# Mutating a minibinder against the hydrogenase assembly chaperone HypC/HupF

The target is the hydrogenase assembly chaperone HypC/HupF from candidate-phylum bacteria. Its site comprises a helix of acidic and hydrophobic residues, the loops flanking it, adjoining strands and the N-terminus.

Target sequence: MCLGVVGRIEEIKKDNLAVAEIMGVRREISVVLVPEIKVGEYVMIHAGFAINPIDEEAAKETDEILKEVLRYSQLPRAS

Starting binder, 86 residues: GYHTFTFYFEAKSKKDLEKIKNIFKRHFGKYGDDVKMEFYFDDDDEAFFPEKGKKYGLIIIIKVSPKGSKNPKLIQLLYLLHQFLQ

Predicted starting complex, target first:
């Protein structure tokens, strides 16, 4: 499922909980589906659950592309 | 199978769209034959958004080969980028 958001794990808590940064905001999420996840790693988050790891280089490169493109484009879209 | 991602950008000048095209070429050109890129500038005779002044469009189509579809970094990059742009 590709309709989630990306977050970076900032803290691993007990009971399969973690704190993730999502678009600059910290939220508590469940990591029950990815129990091996570590602080500093990126995850796709849907409905309060981390559903899969995201490659760090892919996440960082996406951010770079978005920042660069938005300097020149007014109403970007993807279809 | 193939994965196709389509992006559309508007800008106040064709020069700005060329910069966007070059950003995509820089970031995706490193994947060689795993990625094919197509660029279509909206350069027809009709004015785009004539009430708001001239605006230019660029369509970028990214086609990922079956081999490229097995590269998780490439696929995650395209899905994330596509999702954040809408």
């Amino acid at each position: 499922m590709c309709l989630g958001v990306v977050g970076r794990i900032e803290e691993i808590k007990k009971d399969n909980l973690a704190v993730a940064e999502i678009m600059g905001v910290r939220r508590e999420i469940s990591v029950v589906l990815v129990p091996e996840i570590k602080v500093g790693e990126y995850v796709m988050i849907h409905a309060g659950f981390a559903i899969n790891p995201i490659d760090e280089e892919a996440a960082k490169e996406t951010d770079e592309i978005l920042k660069e493109v938005l300097r020149y484009s007014q109403l970007p879209r993807a279809s | 199978g193939y994965h196709t991602f389509t992006f559309y950008f508007e800008a106040k000048s064709k020069k700005d769209l060329e910069k966007i095209k070059n950003i995509f070429k820089r970031h995706f050109g490193k994947y060689g034959d795993d990625v094919k890129m197509e660029f279509y500038f909206d350069d027809d005779d009709e004015a785009f958004f004539p009430e708001k002044g001239k605006k230019y469009g660029l369509i970028i189509i990214i086609k990922v080969s079956p081999k490229g579809s097995k590269n998780p970094k490439l696929i995650q990059l395209l899905y994330l980028l596509h999702q954040f742009l809408q």

All structures and binding outcomes here come from computation, not experiment. Each variant is built on, and compared with, the best design so far. Residues belong to the binder unless marked as the target's.

## Variant 1

Mutating K to H at position 30, K to S at position 55 and Q to L at position 86 is predicted to be neutral. Position 30, in helix 1, gives up its salt bridge to target E61, suggesting that this pair is dispensable. Loop residues S55 and L86 only graze the target. The starting design stays.

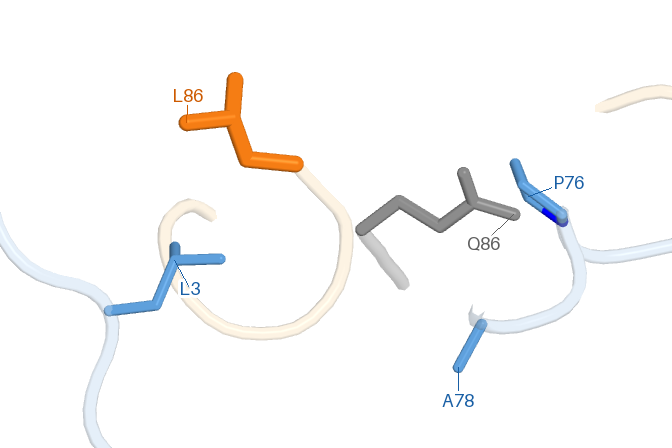
Q to L at position 86 near target L3, P76 and A78, with the old side chain gray, the new orange and target residues blue. In every panel, a dashed line is a polar contact in that particular model; the text counts only contacts that most of the models share.

## Variant 2

With F to Y at position 7, I to K at position 23 and Q to V at position 86, the design scores far below the start. No reliable pose emerges. I23 of helix 1 had rested against target E68, V69 and Y72, a partly nonpolar patch that may tolerate a charge poorly.

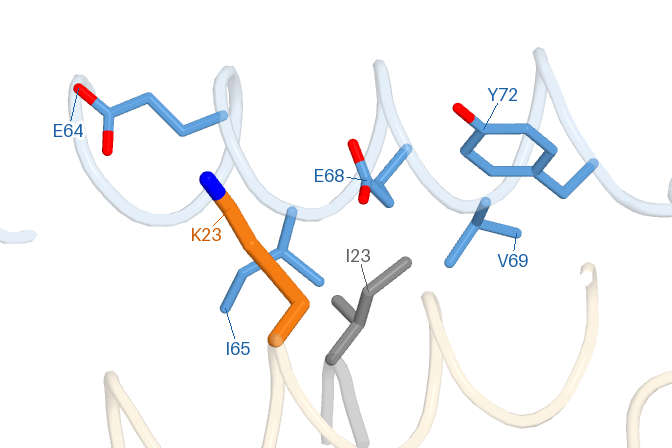
I to K at position 23, with target E68, V69 and Y72.

## Variant 3

Changing E to K at position 51, Q to N at position 83 and F to Y at position 84 is predicted to stabilize the complex. In helix 3, N83 hydrogen bonds to the backbone of target L3 and G4, which glutamine only brushed. Y84 retains the packing against target T62 and L66 and adds a hydrogen bond to the target V6 backbone, presumably through its hydroxyl. Loop residue K51 makes no lasting contact. All three mutations carry forward.

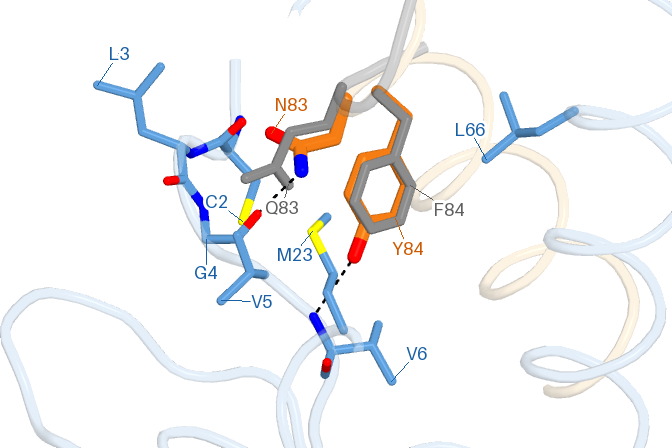
F to Y at position 84 and Q to N at position 83, with target L3, G4, V6 and L66.

## Variant 4

The combination of K to L at position 19, K to R at position 30 and Q to Y at position 76 is predicted to be strongly deleterious. The binder cannot be placed with confidence. Q76, in helix 3, had hydrogen bonded to the backbone of target P53 and D55, which a bulky ring may fail to reproduce. The contacts of K19 with target Y72 and K30 with target E61 are also at stake.

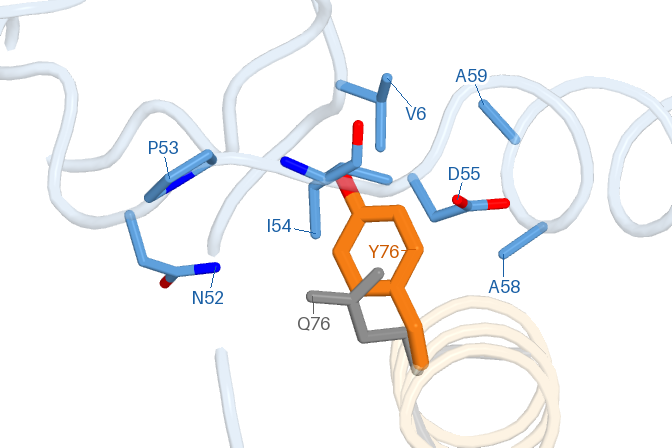
Q to Y at position 76, laid onto the earlier design's pose, with target P53, I54 and D55.

## Variant 5

A variant with K to T at position 73 and L to I at position 77, both in helix 3, outperforms variant 3 in silico. T73 trades a salt bridge with target E57 for a hydrogen bond to target D55 and packing against target E57 and A58. Position 77 shifts from target T62 to A58 while keeping target E61. Compact, branched side chains may fit the start of the target helix more closely. Both are kept.

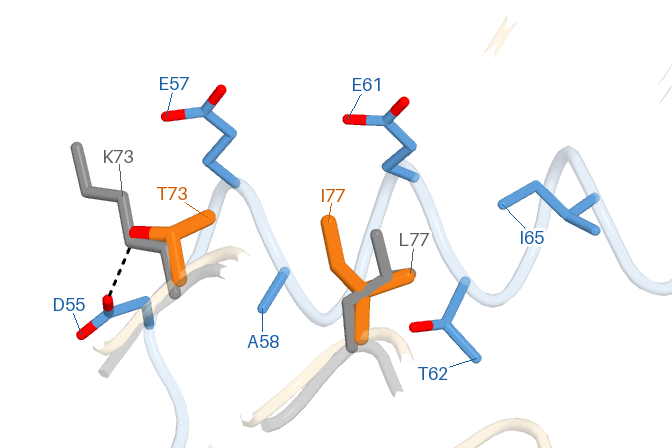
K to T at position 73 and L to I at position 77, with target D55, E57, A58 and E61.

## Variant 6

After K to Q at position 12, K to Y at position 19 and L to Y at position 81, predicted affinity is much lower. There is no trustworthy pose to inspect. L81 of helix 3 had nestled among target T62, I65 and L66, where tyrosine may be too large.

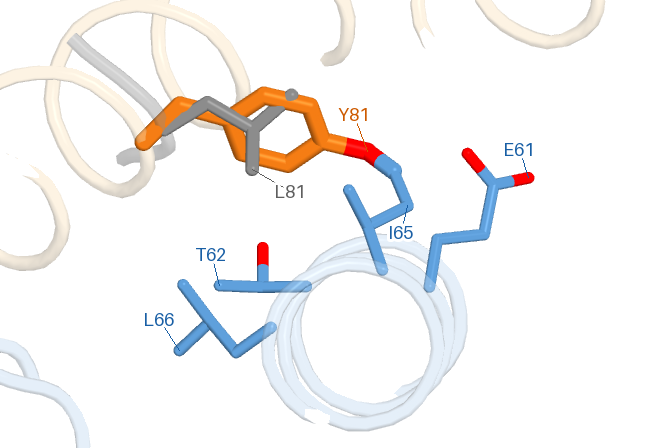
L to Y at position 81, with target T62, I65 and L66.

## Variant 7

Mutating P to R at position 72 is predicted to be beneficial. Proline, early in helix 3, hardly reached target D55, whereas the long, positive arginine forms a salt bridge with it. As the only mutation, R72 earns the credit and carries forward.

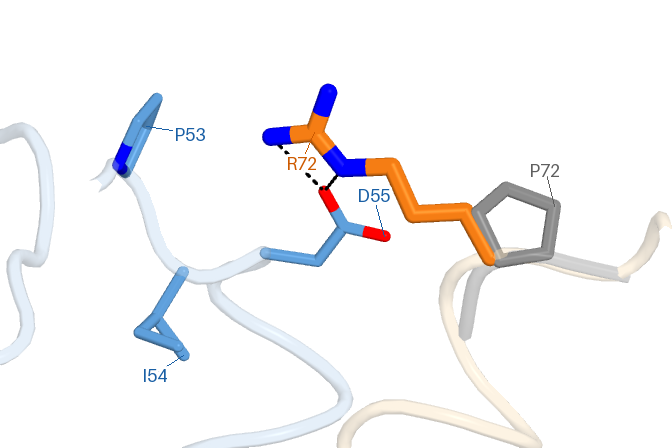
P to R at position 72, with target P53, I54 and D55.

## Variant 8

Together, T to V at position 73, Q to M at position 76 and N to E at position 83 are predicted to destabilize the complex greatly. All three positions lose their hydrogen bonds to the target, as does Y84. V73 and M76 merely lean on target A58, and this nonpolar contact seems a poor replacement.

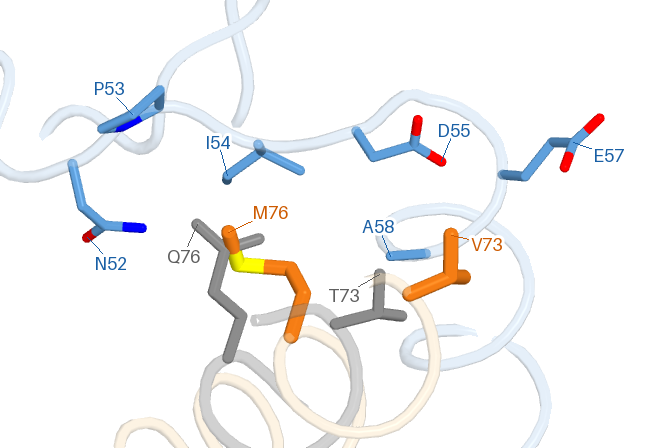
Q to M at position 76 and T to V at position 73, with target P53, D55 and A58.

## Variant 9

Changing E to L at position 10, in strand 1, leaves predicted affinity about the same. A hydrogen bond to target S73 goes, but the one to target Q74 survives, plausibly because it joins two backbones and needs no particular side chain. The mutation is not kept.

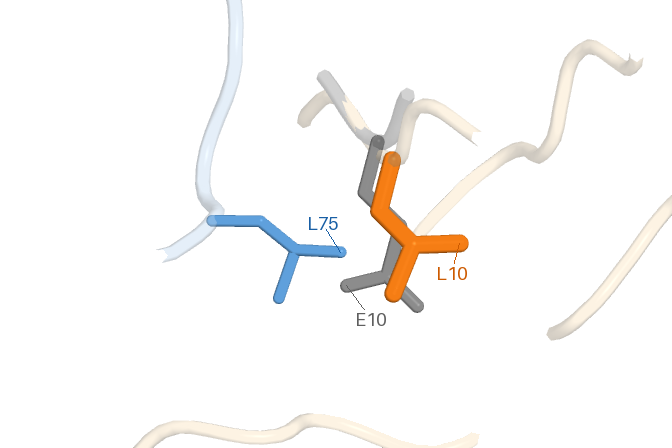
E to L at position 10, with target L75.

## Variant 10

With A to Y at position 11, I to V at position 23 and Q to K at position 76, the design underperforms badly in silico. The shorter V23 no longer reaches target Y72, which Y11 only skims. K76 lacks glutamine's bonds to the target backbone, and the R72 salt bridge disappears, perhaps because the two positive charges repel.

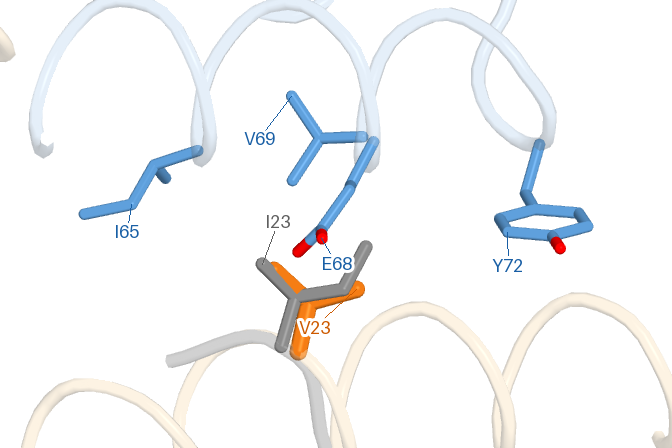
I to V at position 23, with target E68, V69 and Y72.

## Variant 11

Combining K to S at position 67, I to L at position 77 and L to F at position 80 scores far below the best design so far. L80, in helix 3, had fitted among target V6, M44, I54 and T62. The larger F80 leaves target V6 and I54 for target G4, V5 and L66, while R72 and T73 lose their bonds to target D55, suggesting a displaced helix. L77 loses target E61, and S67 stays off the interface.

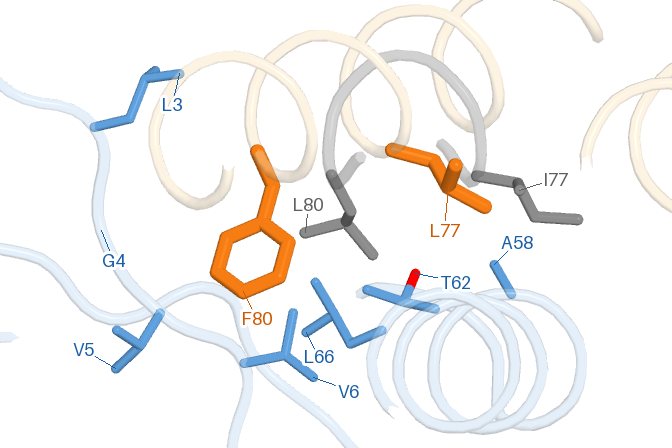
L to F at position 80 and I to L at position 77, with target G4, V5, A58 and T62.

## Variant 12

Mutating K to A at position 12, F to W at position 24 and L to K at position 80 is predicted to be highly deleterious. K80 keeps only target T62, as might be expected of a charge in a hydrophobic pocket, and R72, N83 and Y84 each lose a contact. A12 nearly lets go of target Q74. W24 adds target I65 without rescuing the variant.

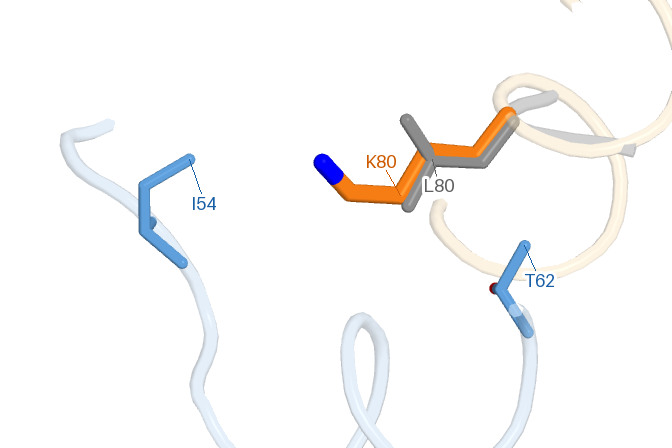
L to K at position 80, with the old binder laid onto the new pose, beside target I54 and T62.

## Variant 13

With T to N at position 6 and L to N at position 80, predicted affinity is far lower. The polar N80 loses target V6, M44 and I54, which probably outweighs the backbone hydrogen bond that N6, in strand 1, gains with target S79.

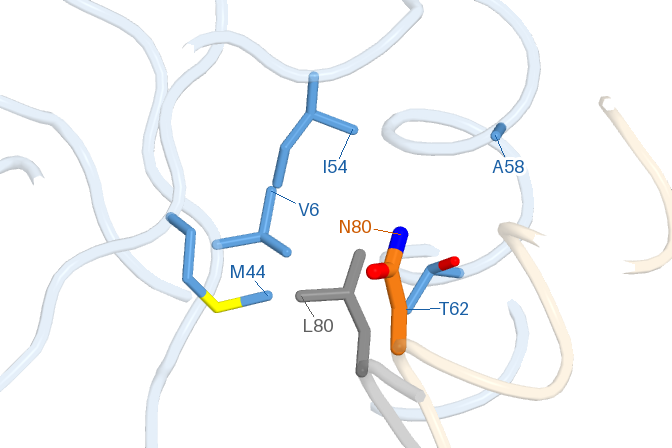
L to N at position 80, with target V6, M44, I54 and T62.

## Variant 14

The mutations I to Y at position 20, L to A at position 85 and Q to F at position 86 are predicted to destabilize the complex severely. Y20, in helix 1, bonds to the backbone of target Q74, but E10 and K12 lose their hold on that loop. A85 gives up target L66 and, like F86, lies against the target's tail. The new contacts apparently do not repay those lost.

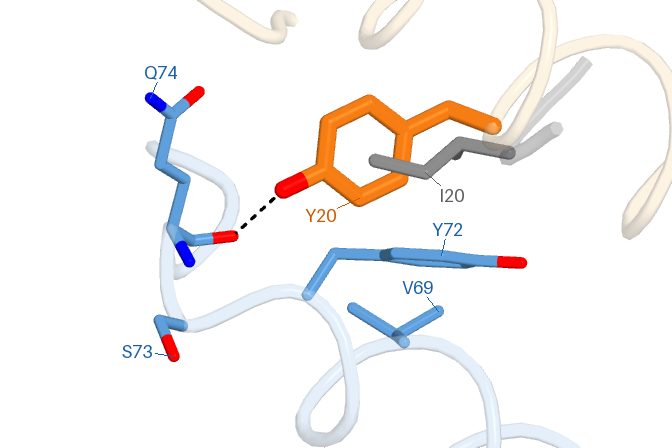
I to Y at position 20, with target V69, Y72 and Q74.

## Variant 15

A design with F to I at position 24 and Y to I at position 84 underperforms in silico. I84 keeps target L66 but loses target V5 and T62 and, having no hydroxyl, the bond to target V6. I24 of helix 1 scarcely meets target V69. Either missing ring could be responsible.

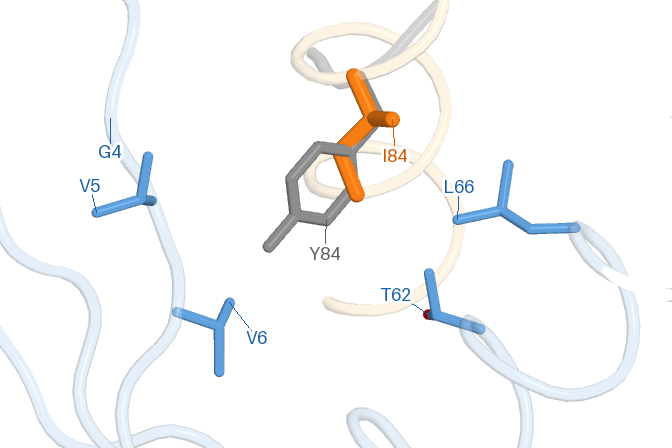
Y to I at position 84, with target V5, V6, T62 and L66.

## Variant 16

Pairing I to N at position 23 with Q to F at position 76 scores far below the best design so far. N23 abandons target V69 and Y72, and the F76 ring cannot hydrogen bond to target P53 or D55. H27 and R72 lose polar contacts too, so both helices appear loosened.

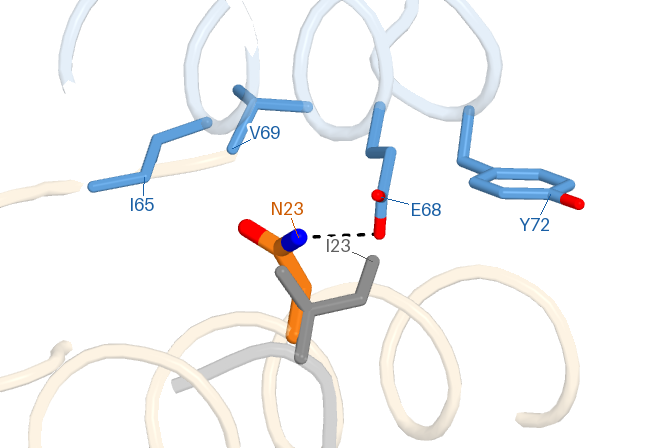
I to N at position 23, with target E68, V69 and Y72.

## Variant 17

Changing T to V at position 6 and L to N at position 80 is predicted to be strongly deleterious. V6 makes no persistent contact, N80 loses target M44 and I54, and R72 and Q76 each drop a polar bond. Asparagine fares as poorly as in variant 13 despite a different residue at position 6, implicating position 80.

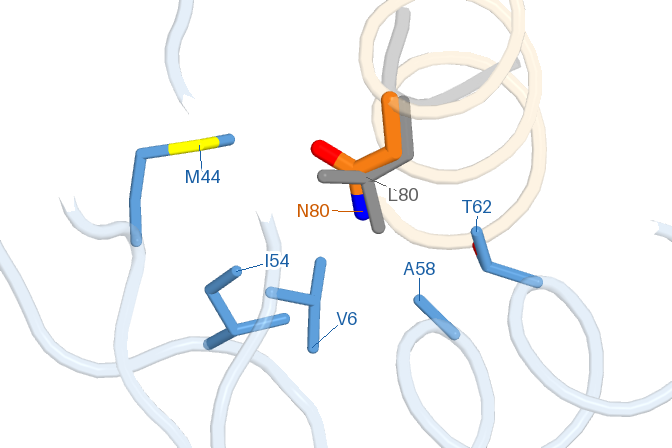
L to N at position 80, beside target V6, M44, I54 and T62.

## Variant 18

After K to T at position 12, R to F at position 72 and L to Y at position 85, predicted affinity is much lower. T12 releases target Q74, and the uncharged F72 cannot pair with target D55. Y85 keeps target L66 and adds target P76, but its neighbour Y84 loses target T62, possibly through crowding.

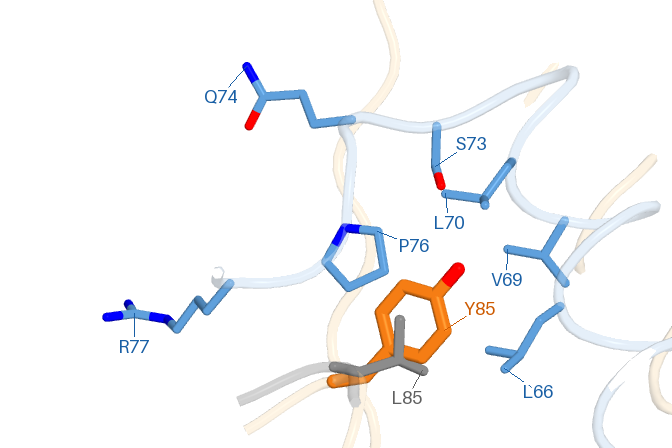
L to Y at position 85, with target L66, V69 and P76.

## Variant 19

With I to M at position 23 and Q to L at position 86, the variant scores below the best design so far. M23 holds target E68 and V69 but misses target Y72. L86 remains peripheral and was part of the neutral variant 1, so the loss of branched isoleucine is the likelier cause.

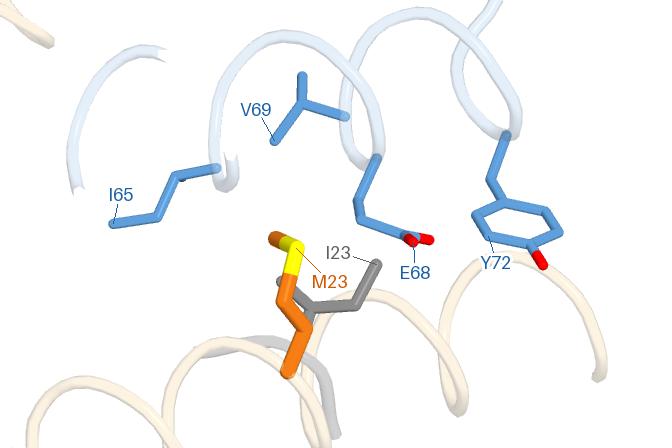
I to M at position 23, with target E68, V69 and Y72.

## The final design

Variant 7 is the overall best and scores far above the start, with a confidently predicted interface. It carries K51, R72, T73, I77, N83 and Y84.

Final sequence: GYHTFTFYFEAKSKKDLEKIKNIFKRHFGKYGDDVKMEFYFDDDDEAFFPKKGKKYGLIIIIKVSPKGSKNRTLIQILYLLHNYLQ

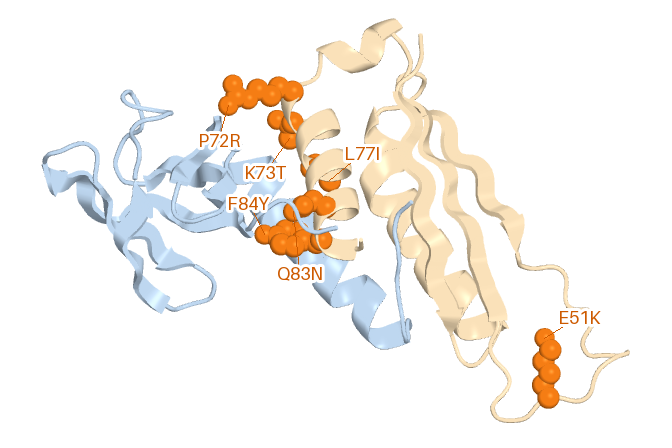
The final complex, with the target pale blue, the binder pale orange and side chains that differ from the start as orange spheres.

## What this target wants

The predictions favor a helix 3 with a hydrophobic middle and polar anchors at both ends. Aliphatic I77, L81 and L85 follow the target helix, while L80 fits among target V6, M44, I54 and T62. At one end, positive R72 and hydrogen-bonding T73 and Q76 engage target D55 and the nearby backbone. At the other, the N83 amide and Y84 hydroxyl suit the backbone of target L3, G4 and V6. In helix 1, the predictions favor isoleucine at position 23, with I20 and F24 helping to cover target V69 and Y72. The side chains at positions 10, 30 and 86 appear more forgiving.

Most mutations were made in groups, so individual costs are inferred. The predictions argue against charged, polar or aromatic residues at position 80, tyrosine at positions 20, 81 and 85, replacing I23 or Q76, and trading the polar anchors for nonpolar side chains.